The starting design was an antibody Fv set against a strongly basic face of YaaA, an S4 domain-containing protein from the Terrabacteria group.

Target sequence: MKTIYIHSEYITLGQLLKFAGIIRNGGEAKSYLATHEVKVNGEFDNRRGRKLRDGDQVFIDNKDFLIKNNVCTE

Starting design: VH: DVQLQESGPSLVKPSQTLSLTCSVTGDIDPDEYWSWIRKFPGNRLEYMGYVLSDGDAQYNPSLKSRISITRDTSKNQYYLDLNSVTTEDTATYYCANEDLDYWGQGTLVTVSA VL: DIVLTQSPATLSVTPGNSVSLSCRASQSVLEFLHWYQQKSHESPRLLIKAADELESGIPSRFSGSGSGTDFTLSINSVETEDFGMYFCQQDVGVLSTFGGGTKLEIK

Structure prediction before any mutation:
Amino acid sequence: MKTIYIHSEYITLGQLLKFAGIIRNGGEAKSYLATHEVKVNGEFDNRRGRKLRDGDQVFIDNKDFLIKNNVCTE
Amino acid sequence: DVQLQESGPSLVKPSQTLSLTCSVTGDIDPDEYWSWIRKFPGNRLEYMGYVLSDGDAQYNPSLKSRISITRDTSKNQYYLDLNSVTTEDTATYYCANEDLDYWGQGTLVTVSA
Amino acid sequence: DIVLTQSPATLSVTPGNSVSLSCRASQSVLEFLHWYQQKSHESPRLLIKAADELESGIPSRFSGSGSGTDFTLSINSVETEDFGMYFCQQDVGVLSTFGGGTKLEIK
């Protein structure tokens, strides 16, 4: 399981694809999600705008990702 | 393909709120977020922020205290409000889609007394 | 905040010659670096996406290269229609940013 650290309240599923290096540009996110199974917390969810927050688990590309908010709040 | 068009006043007085509308037509992706960008007289581009399909927005930190980006999904309209403007907010304002491959024609807003 | 630094600020060229424009990122943007052309009184036009992918309808004299922090836009045999502003843009971050631009002008 790979941990993705975020510095915002959330990131979107489309942004996760970019941060994880699964796609090379934002235009690929739509095509990727249309042709690949994605699960968020065990439920299928292919919405590019799906919000991912601290503690969310995402299954993509046969890999598990854990979203961790590295909130060193100011 | 989508078409975007900005509308609103071309002249705003200092301390007022600058309010613009982006109207979108065409093949609209319900998951897409929509952006506002401005170009200053010196040809510098600034990304201002975007609004997600559910109405939540993300803003450039330099503008965060003054900016609001909202939407009306039933009209496919996206709104920019910039509060407390100064002459430094004079710029051409653009709306664009998520990937920034479709842009409106831009609208020049002059902030002047 | 990811800062994109473009150089040179102005590039004067005689049509027919080739040029290269530089964009450097303050931290890695992977391949999420895009190039735009903007002529006077027009909206920005996407030329190159993902560092090296030529956008449909853009002439093949345009090409892009680089990854990580150092990127180049190349124009082979500049034509008179190519004069104007060129911007790089990253979208790996939550918010996109633009470079300061390079003005391509006739020598």

All structures and binding effects described here were computed, and none was measured. Numbering is sequential along each chain; H: and L: mark the antibody's heavy and light chains, and unprefixed residues belong to the target.

In the heavy chain, H:D29 formed salt bridges with K30 and R48, H:E98 with R48, and H:D54 and H:D56 with K51, while H:Y50 and H:Q58 hydrogen-bonded to Q15 and Y10. In the light chain, L:E31, L:D52 and L:E53 paired with R24, and L:F32 and L:D91 met the helical residue K18. Each round altered the best design so far, called the reference.

Round 1 made the change L:V92→I in CDR-L3, and predicted affinity rose above that of the starting design. Valine had only grazed F19, whereas isoleucine packed against both K18 and F19. Its extra carbon probably improved the fit to this nonpolar patch of helix. The variant became the reference.

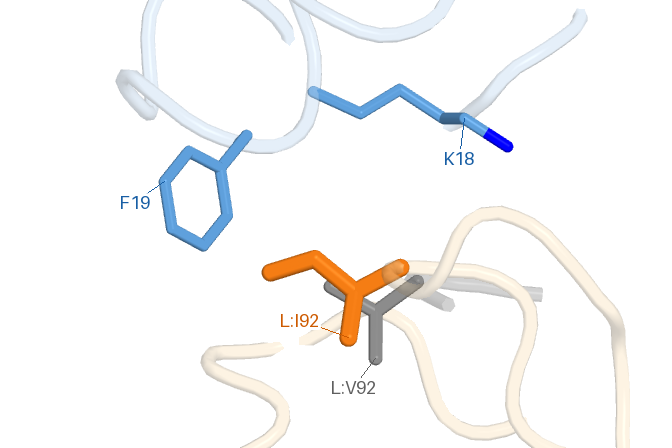
L:V92→I beside K18 and F19, with the old side chain gray, the new one orange and target residues blue. The close-ups each come from a single predicted structure, whose polar contacts are dashed; some don't hold up in repeat predictions, and the text doesn't count them.

Round 2 tested H:D99→V in CDR-H3, which was classed as neutral for predicted affinity. Valine kept aspartate's contact with G26 but could not make its hydrogen bond to the G27 backbone. That bond apparently mattered little, and the reference stood.

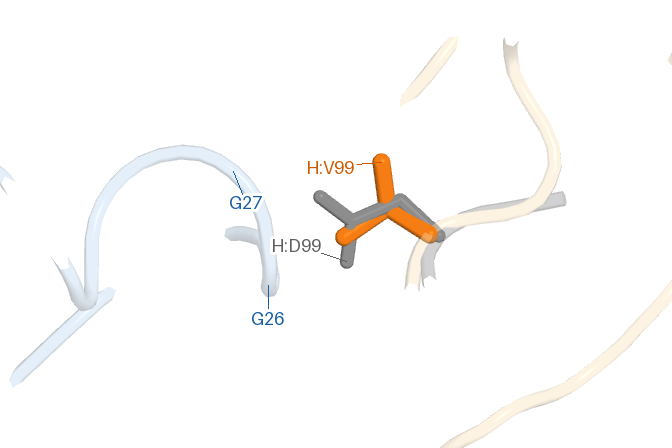
H:D99→V beside G26 and G27.

Round 3 combined H:D54→N with L:L30→M, and the variant was dropped as a far weaker predicted binder. H:D54 in CDR-H2 had paired with K51, and L:L30 in CDR-L1 had brushed K18 and G21. The variant could not be placed reliably on the target. Losing the charge opposite K51 was a plausible cause, but the methionine could not be excluded.

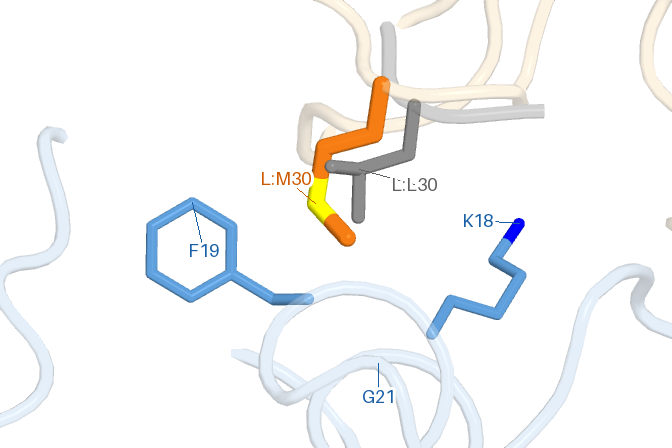
L:L30→M near K18, F19 and G21.

With L:D91→W in round 4, computed affinity fell sharply. The backbone hydrogen bond from this CDR-L3 position to K18 survived, but the salt bridge disappeared, as did the packing of L:I92 on K18. The large, uncharged ring probably fitted poorly beside the lysine, and the change was discarded.

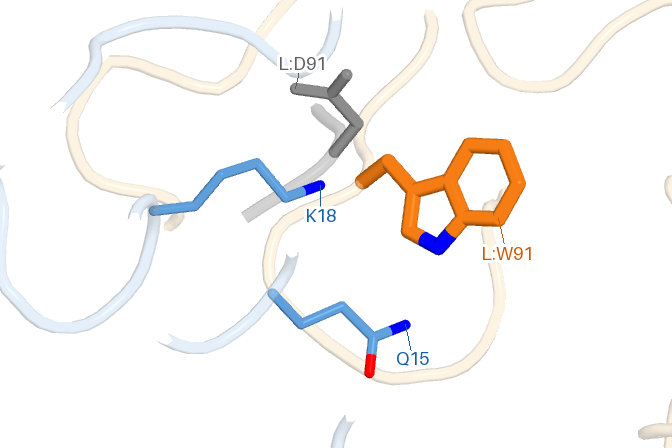
L:D91→W beside Q15 and K18.

Round 5 paired H:D99→E with L:F32→H, and predicted binding went up. Glutamate kept the G27 backbone bond and packed on both G26 and G27. In CDR-L1, phenylalanine had lain against K18, I23, R24 and N25; histidine still packed on K18 and R24 and added hydrogen bonds to the backbone of K18, I23 and R24, although L:I92 lost contact with K18. A polar ring may have suited that exposed backbone, but this round could not apportion the gain. Both changes entered the reference.

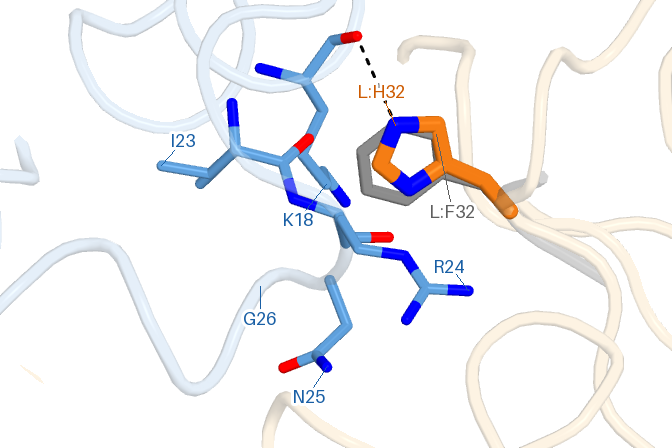
L:F32→H among K18, I23, R24, N25 and G26.

In round 6, H:Q58→R with L:L30→F appeared in the model to leave the antibody far worse at binding. Arginine, in CDR-H2, kept the hydrogen bond to Y10 and added packing there, while phenylalanine lost leucine's light touch on K18, F19 and G21. These contacts hardly explained so large a fall, though added positive charge may have been unwelcome near a basic surface. Neither change was kept.

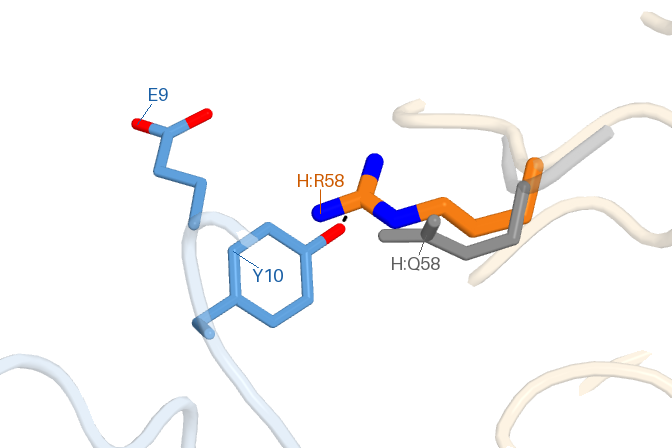
H:Q58→R beside E9 and Y10.

Round 7 introduced H:D31→E and H:Y50→D, and predicted affinity stayed about level. In CDR-H1, aspartate had scarcely reached R48, whereas the longer glutamate packed on it, formed a salt bridge and bonded to its backbone. Position 50 lost its hydrogen bond to Q15, and H:Q58 lost its bond to Y10. Gains and losses may have cancelled, and the reference was unchanged.

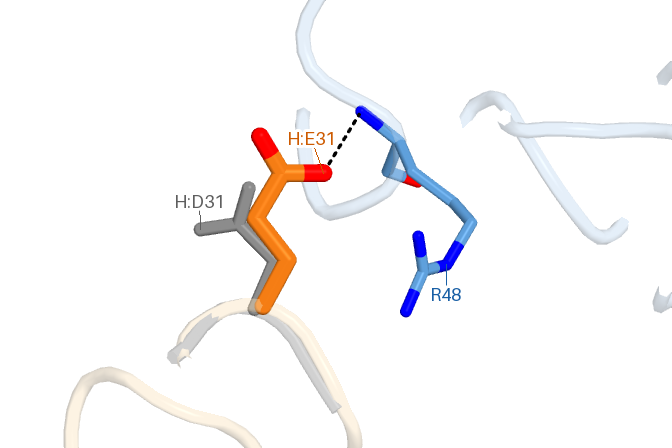
H:D31→E beside R48.

The round 8 change, H:E99→V, was rated neutral for computed affinity and was not adopted. Valine gave up the contacts with G27 and kept G26. Together with round 2, this suggested a tolerant position, and pointed indirectly to L:H32 as the likelier source of the gain in round 5.

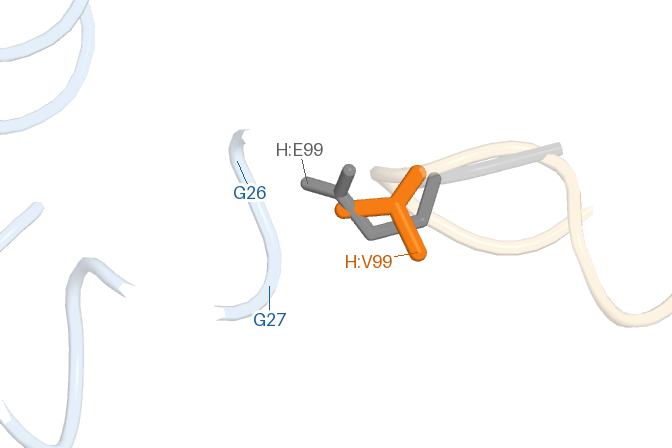
H:E99→V beside G26 and G27.

Round 9 tried H:E98→W in CDR-H3, a variant rejected because it was predicted to bind far worse. Tryptophan abandoned the salt bridge to R48 and packed on G14 and K18 instead. H:E32 picked up R48 and H:Y33 engaged T12, but these new contacts apparently could not replace the original charge pair.

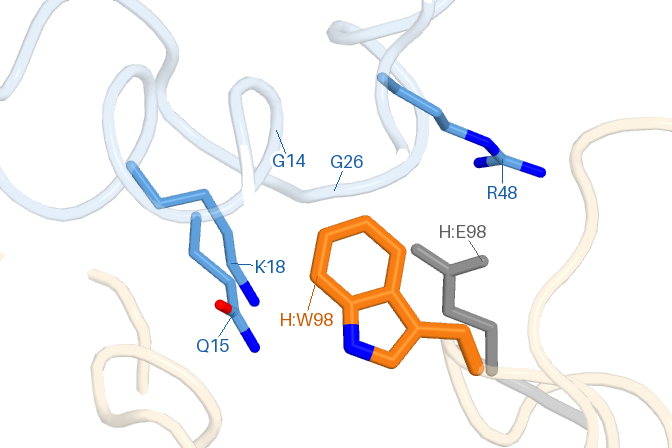
H:E98→W among G14, Q15, K18, G26 and R48.

With H:D31→Y and H:D54→E in round 10, modelled affinity fell. Tyrosine packed on R47 and R48, improving on aspartate's slight contact but removing a negative charge. Glutamate preserved the K51 salt bridge, while H:Q58 shifted its bond to the Y10 backbone. Either the lost charge or the longer acid could have been responsible, and both changes were set aside.

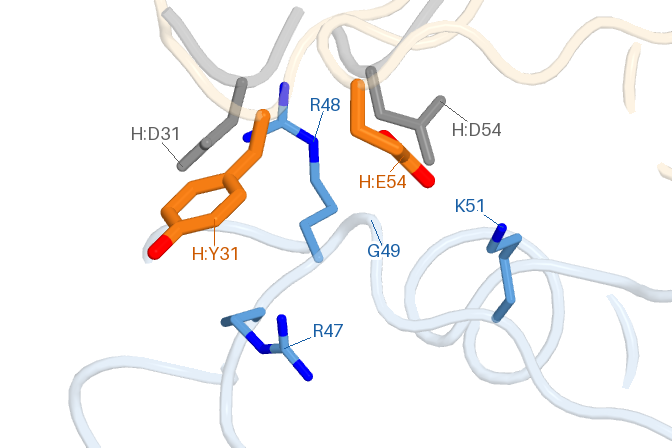
H:D31→Y and H:D54→E near R47, R48, G49 and K51.

Round 11 made the change L:D91→E, and predicted binding went steeply down, so aspartate stayed. Glutamate retained the salt bridge and backbone bond to K18, added packing there and bonded to the G26 backbone. The contacts did not explain the loss. Since tryptophan had also fared badly, the site may have had room only for a short side chain.

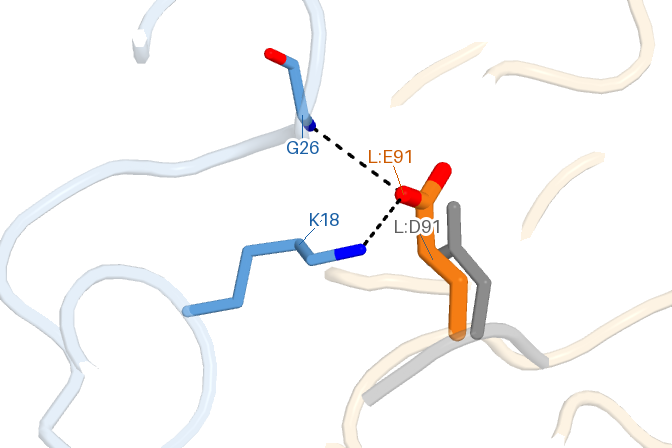
L:D91→E beside K18 and G26.

In round 12, H:D29→Y in CDR-H1 left the modelled antibody much poorer at binding, and it was discarded. Aspartate's salt bridge to R48 gave way to a glancing contact with K30. H:E99 turned to R48 and lost its G27 bond, and H:Q58 released Y10. Removing the charge pair seemed to unsettle the wider interface.

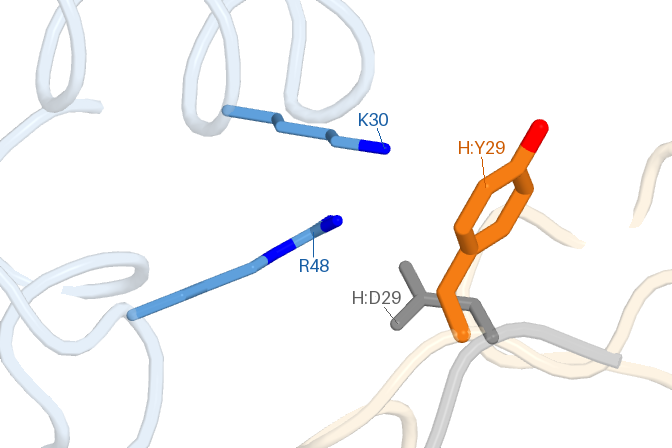
H:D29→Y near K30 and R48.

Round 13 tested H:D29→E, whose predicted affinity sank below the reference. The longer acid formed a salt bridge with K30 instead of R48. Keeping the charge apparently softened the loss relative to tyrosine, but aspartate's reach seemed better matched to R48, and it was retained.

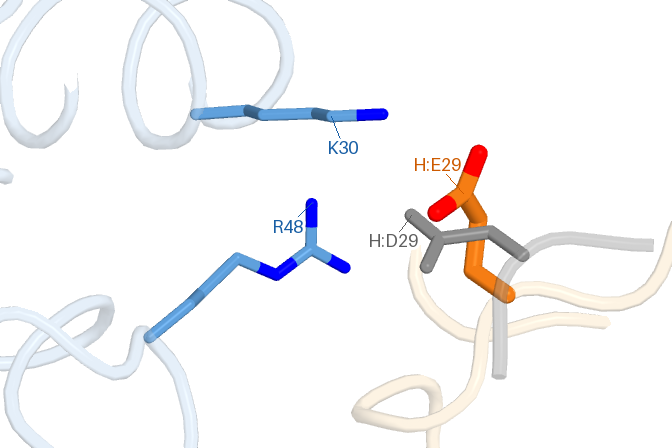
H:D29→E near K30 and R48.

Round 14 combined H:D31→E with L:H32→V, and the pair was classed as enhancing predicted affinity. Glutamate again gained a salt bridge to R48 and a bond to its backbone, and now packed on R47. Valine lost histidine's backbone bonds but still packed on K18 and R24, while L:E31 and L:E53 engaged R24 more closely. The smaller side chain may have made room for them. Neither change was tested alone, and both entered the reference.

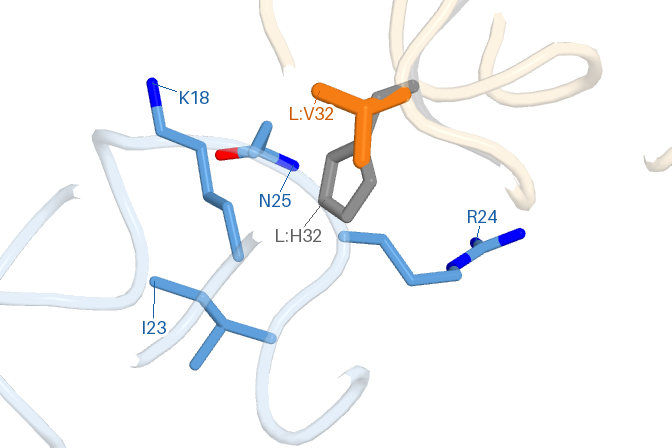
L:H32→V among K18, I23, R24 and N25.

Round 15 introduced H:E31→W and L:G93→L, a variant dropped for weaker predicted binding. Tryptophan spread over R47, R48 and G49 but lacked glutamate's polar bonds to R48. In CDR-L3, glycine had skimmed Q15; leucine packed on F19, and neighboring L:V94 lost its backbone bond to Q15. The added packing apparently did not repay these losses, whichever mattered more.

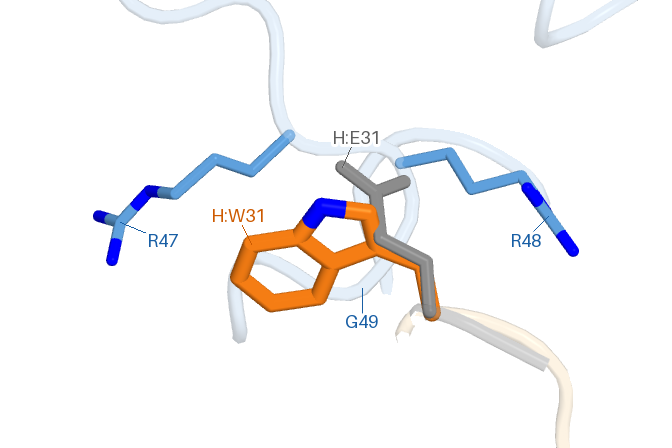
H:E31→W beside R47, R48 and G49.

With H:Y50→T and H:D54→F in round 16, computed affinity declined, and the reference stood. Neither new residue held a steady contact, so the Q15 hydrogen bond and a K51 salt bridge both vanished. H:D29 also lost its bridge to R48. The outcome was consistent with a need for polar partners along CDR-H2, without isolating either change.

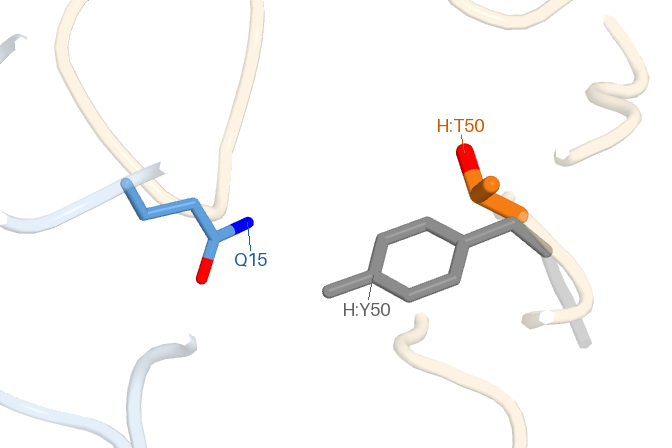
H:Y50→T near Q15.

Round 17 paired L:E53→Y with L:I92→E, and predicted binding was far below the reference. In CDR-L2, tyrosine removed a like-charge approach to E28, but traded a salt bridge and packing on R24 for a faint contact. Glutamate at position 92 kept F19 but lost K18, and the backbone bonds of L:D91 and L:V94 disappeared. Both the lost charge pair and an acid placed against F19 were plausible causes, and neither change was kept.

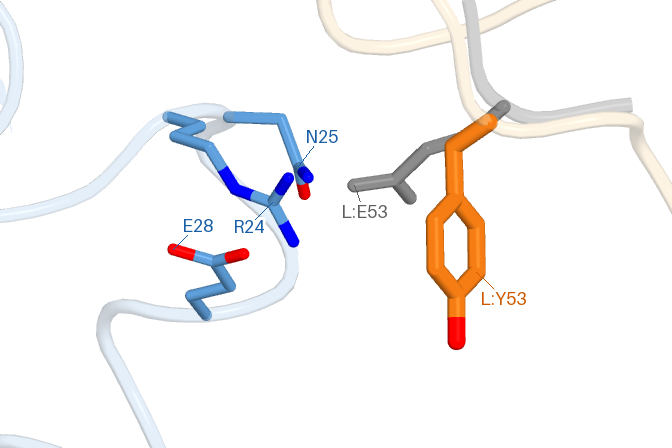
L:E53→Y near R24, N25 and E28.

The best design was therefore that of round 14, carrying H:D31→E, H:D99→E, L:F32→V and L:V92→I. It was predicted to bind far better than the starting design, with a confidently modelled interface.

Final design: VH: DVQLQESGPSLVKPSQTLSLTCSVTGDIDPEEYWSWIRKFPGNRLEYMGYVLSDGDAQYNPSLKSRISITRDTSKNQYYLDLNSVTTEDTATYYCANEELDYWGQGTLVTVSA VL: DIVLTQSPATLSVTPGNSVSLSCRASQSVLEVLHWYQQKSHESPRLLIKAADELESGIPSRFSGSGSGTDFTLSINSVETEDFGMYFCQQDIGVLSTFGGGTKLEIK

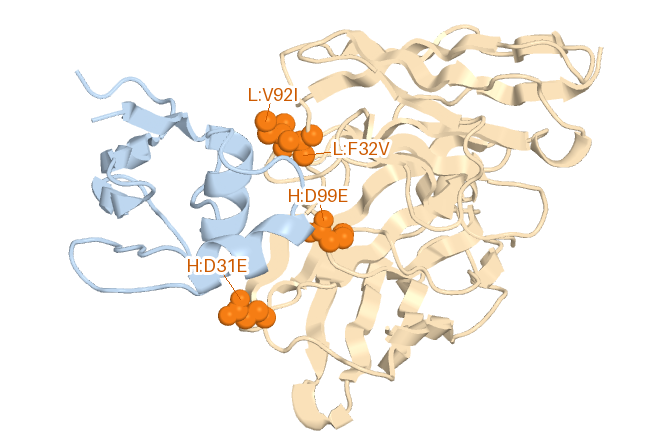
The whole final complex, with the target pale blue, the antibody pale orange and side chains that differ from the start as orange spheres.

Overall, the predictions favored acids of the right length opposite the target's basic residues. The clearest preferences were L:D91 at K18 and H:D29 and H:E98 at R48. Evidence from paired changes also supported H:E31 at R48, H:D54 at K51 and L:E53 among the acids around R24. The K18 and F19 patch favored isoleucine at L:92, the best design had a compact valine at L:32, and H:99 was tolerant. H:Y50 and H:Q58 supplied hydrogen bonds to Q15 and Y10, though their worth was never isolated. The predictions argued against replacing interface acids with aromatic rings, lengthening H:D29 or L:D91 even to glutamate, and treating extra contacts alone as evidence of tighter binding.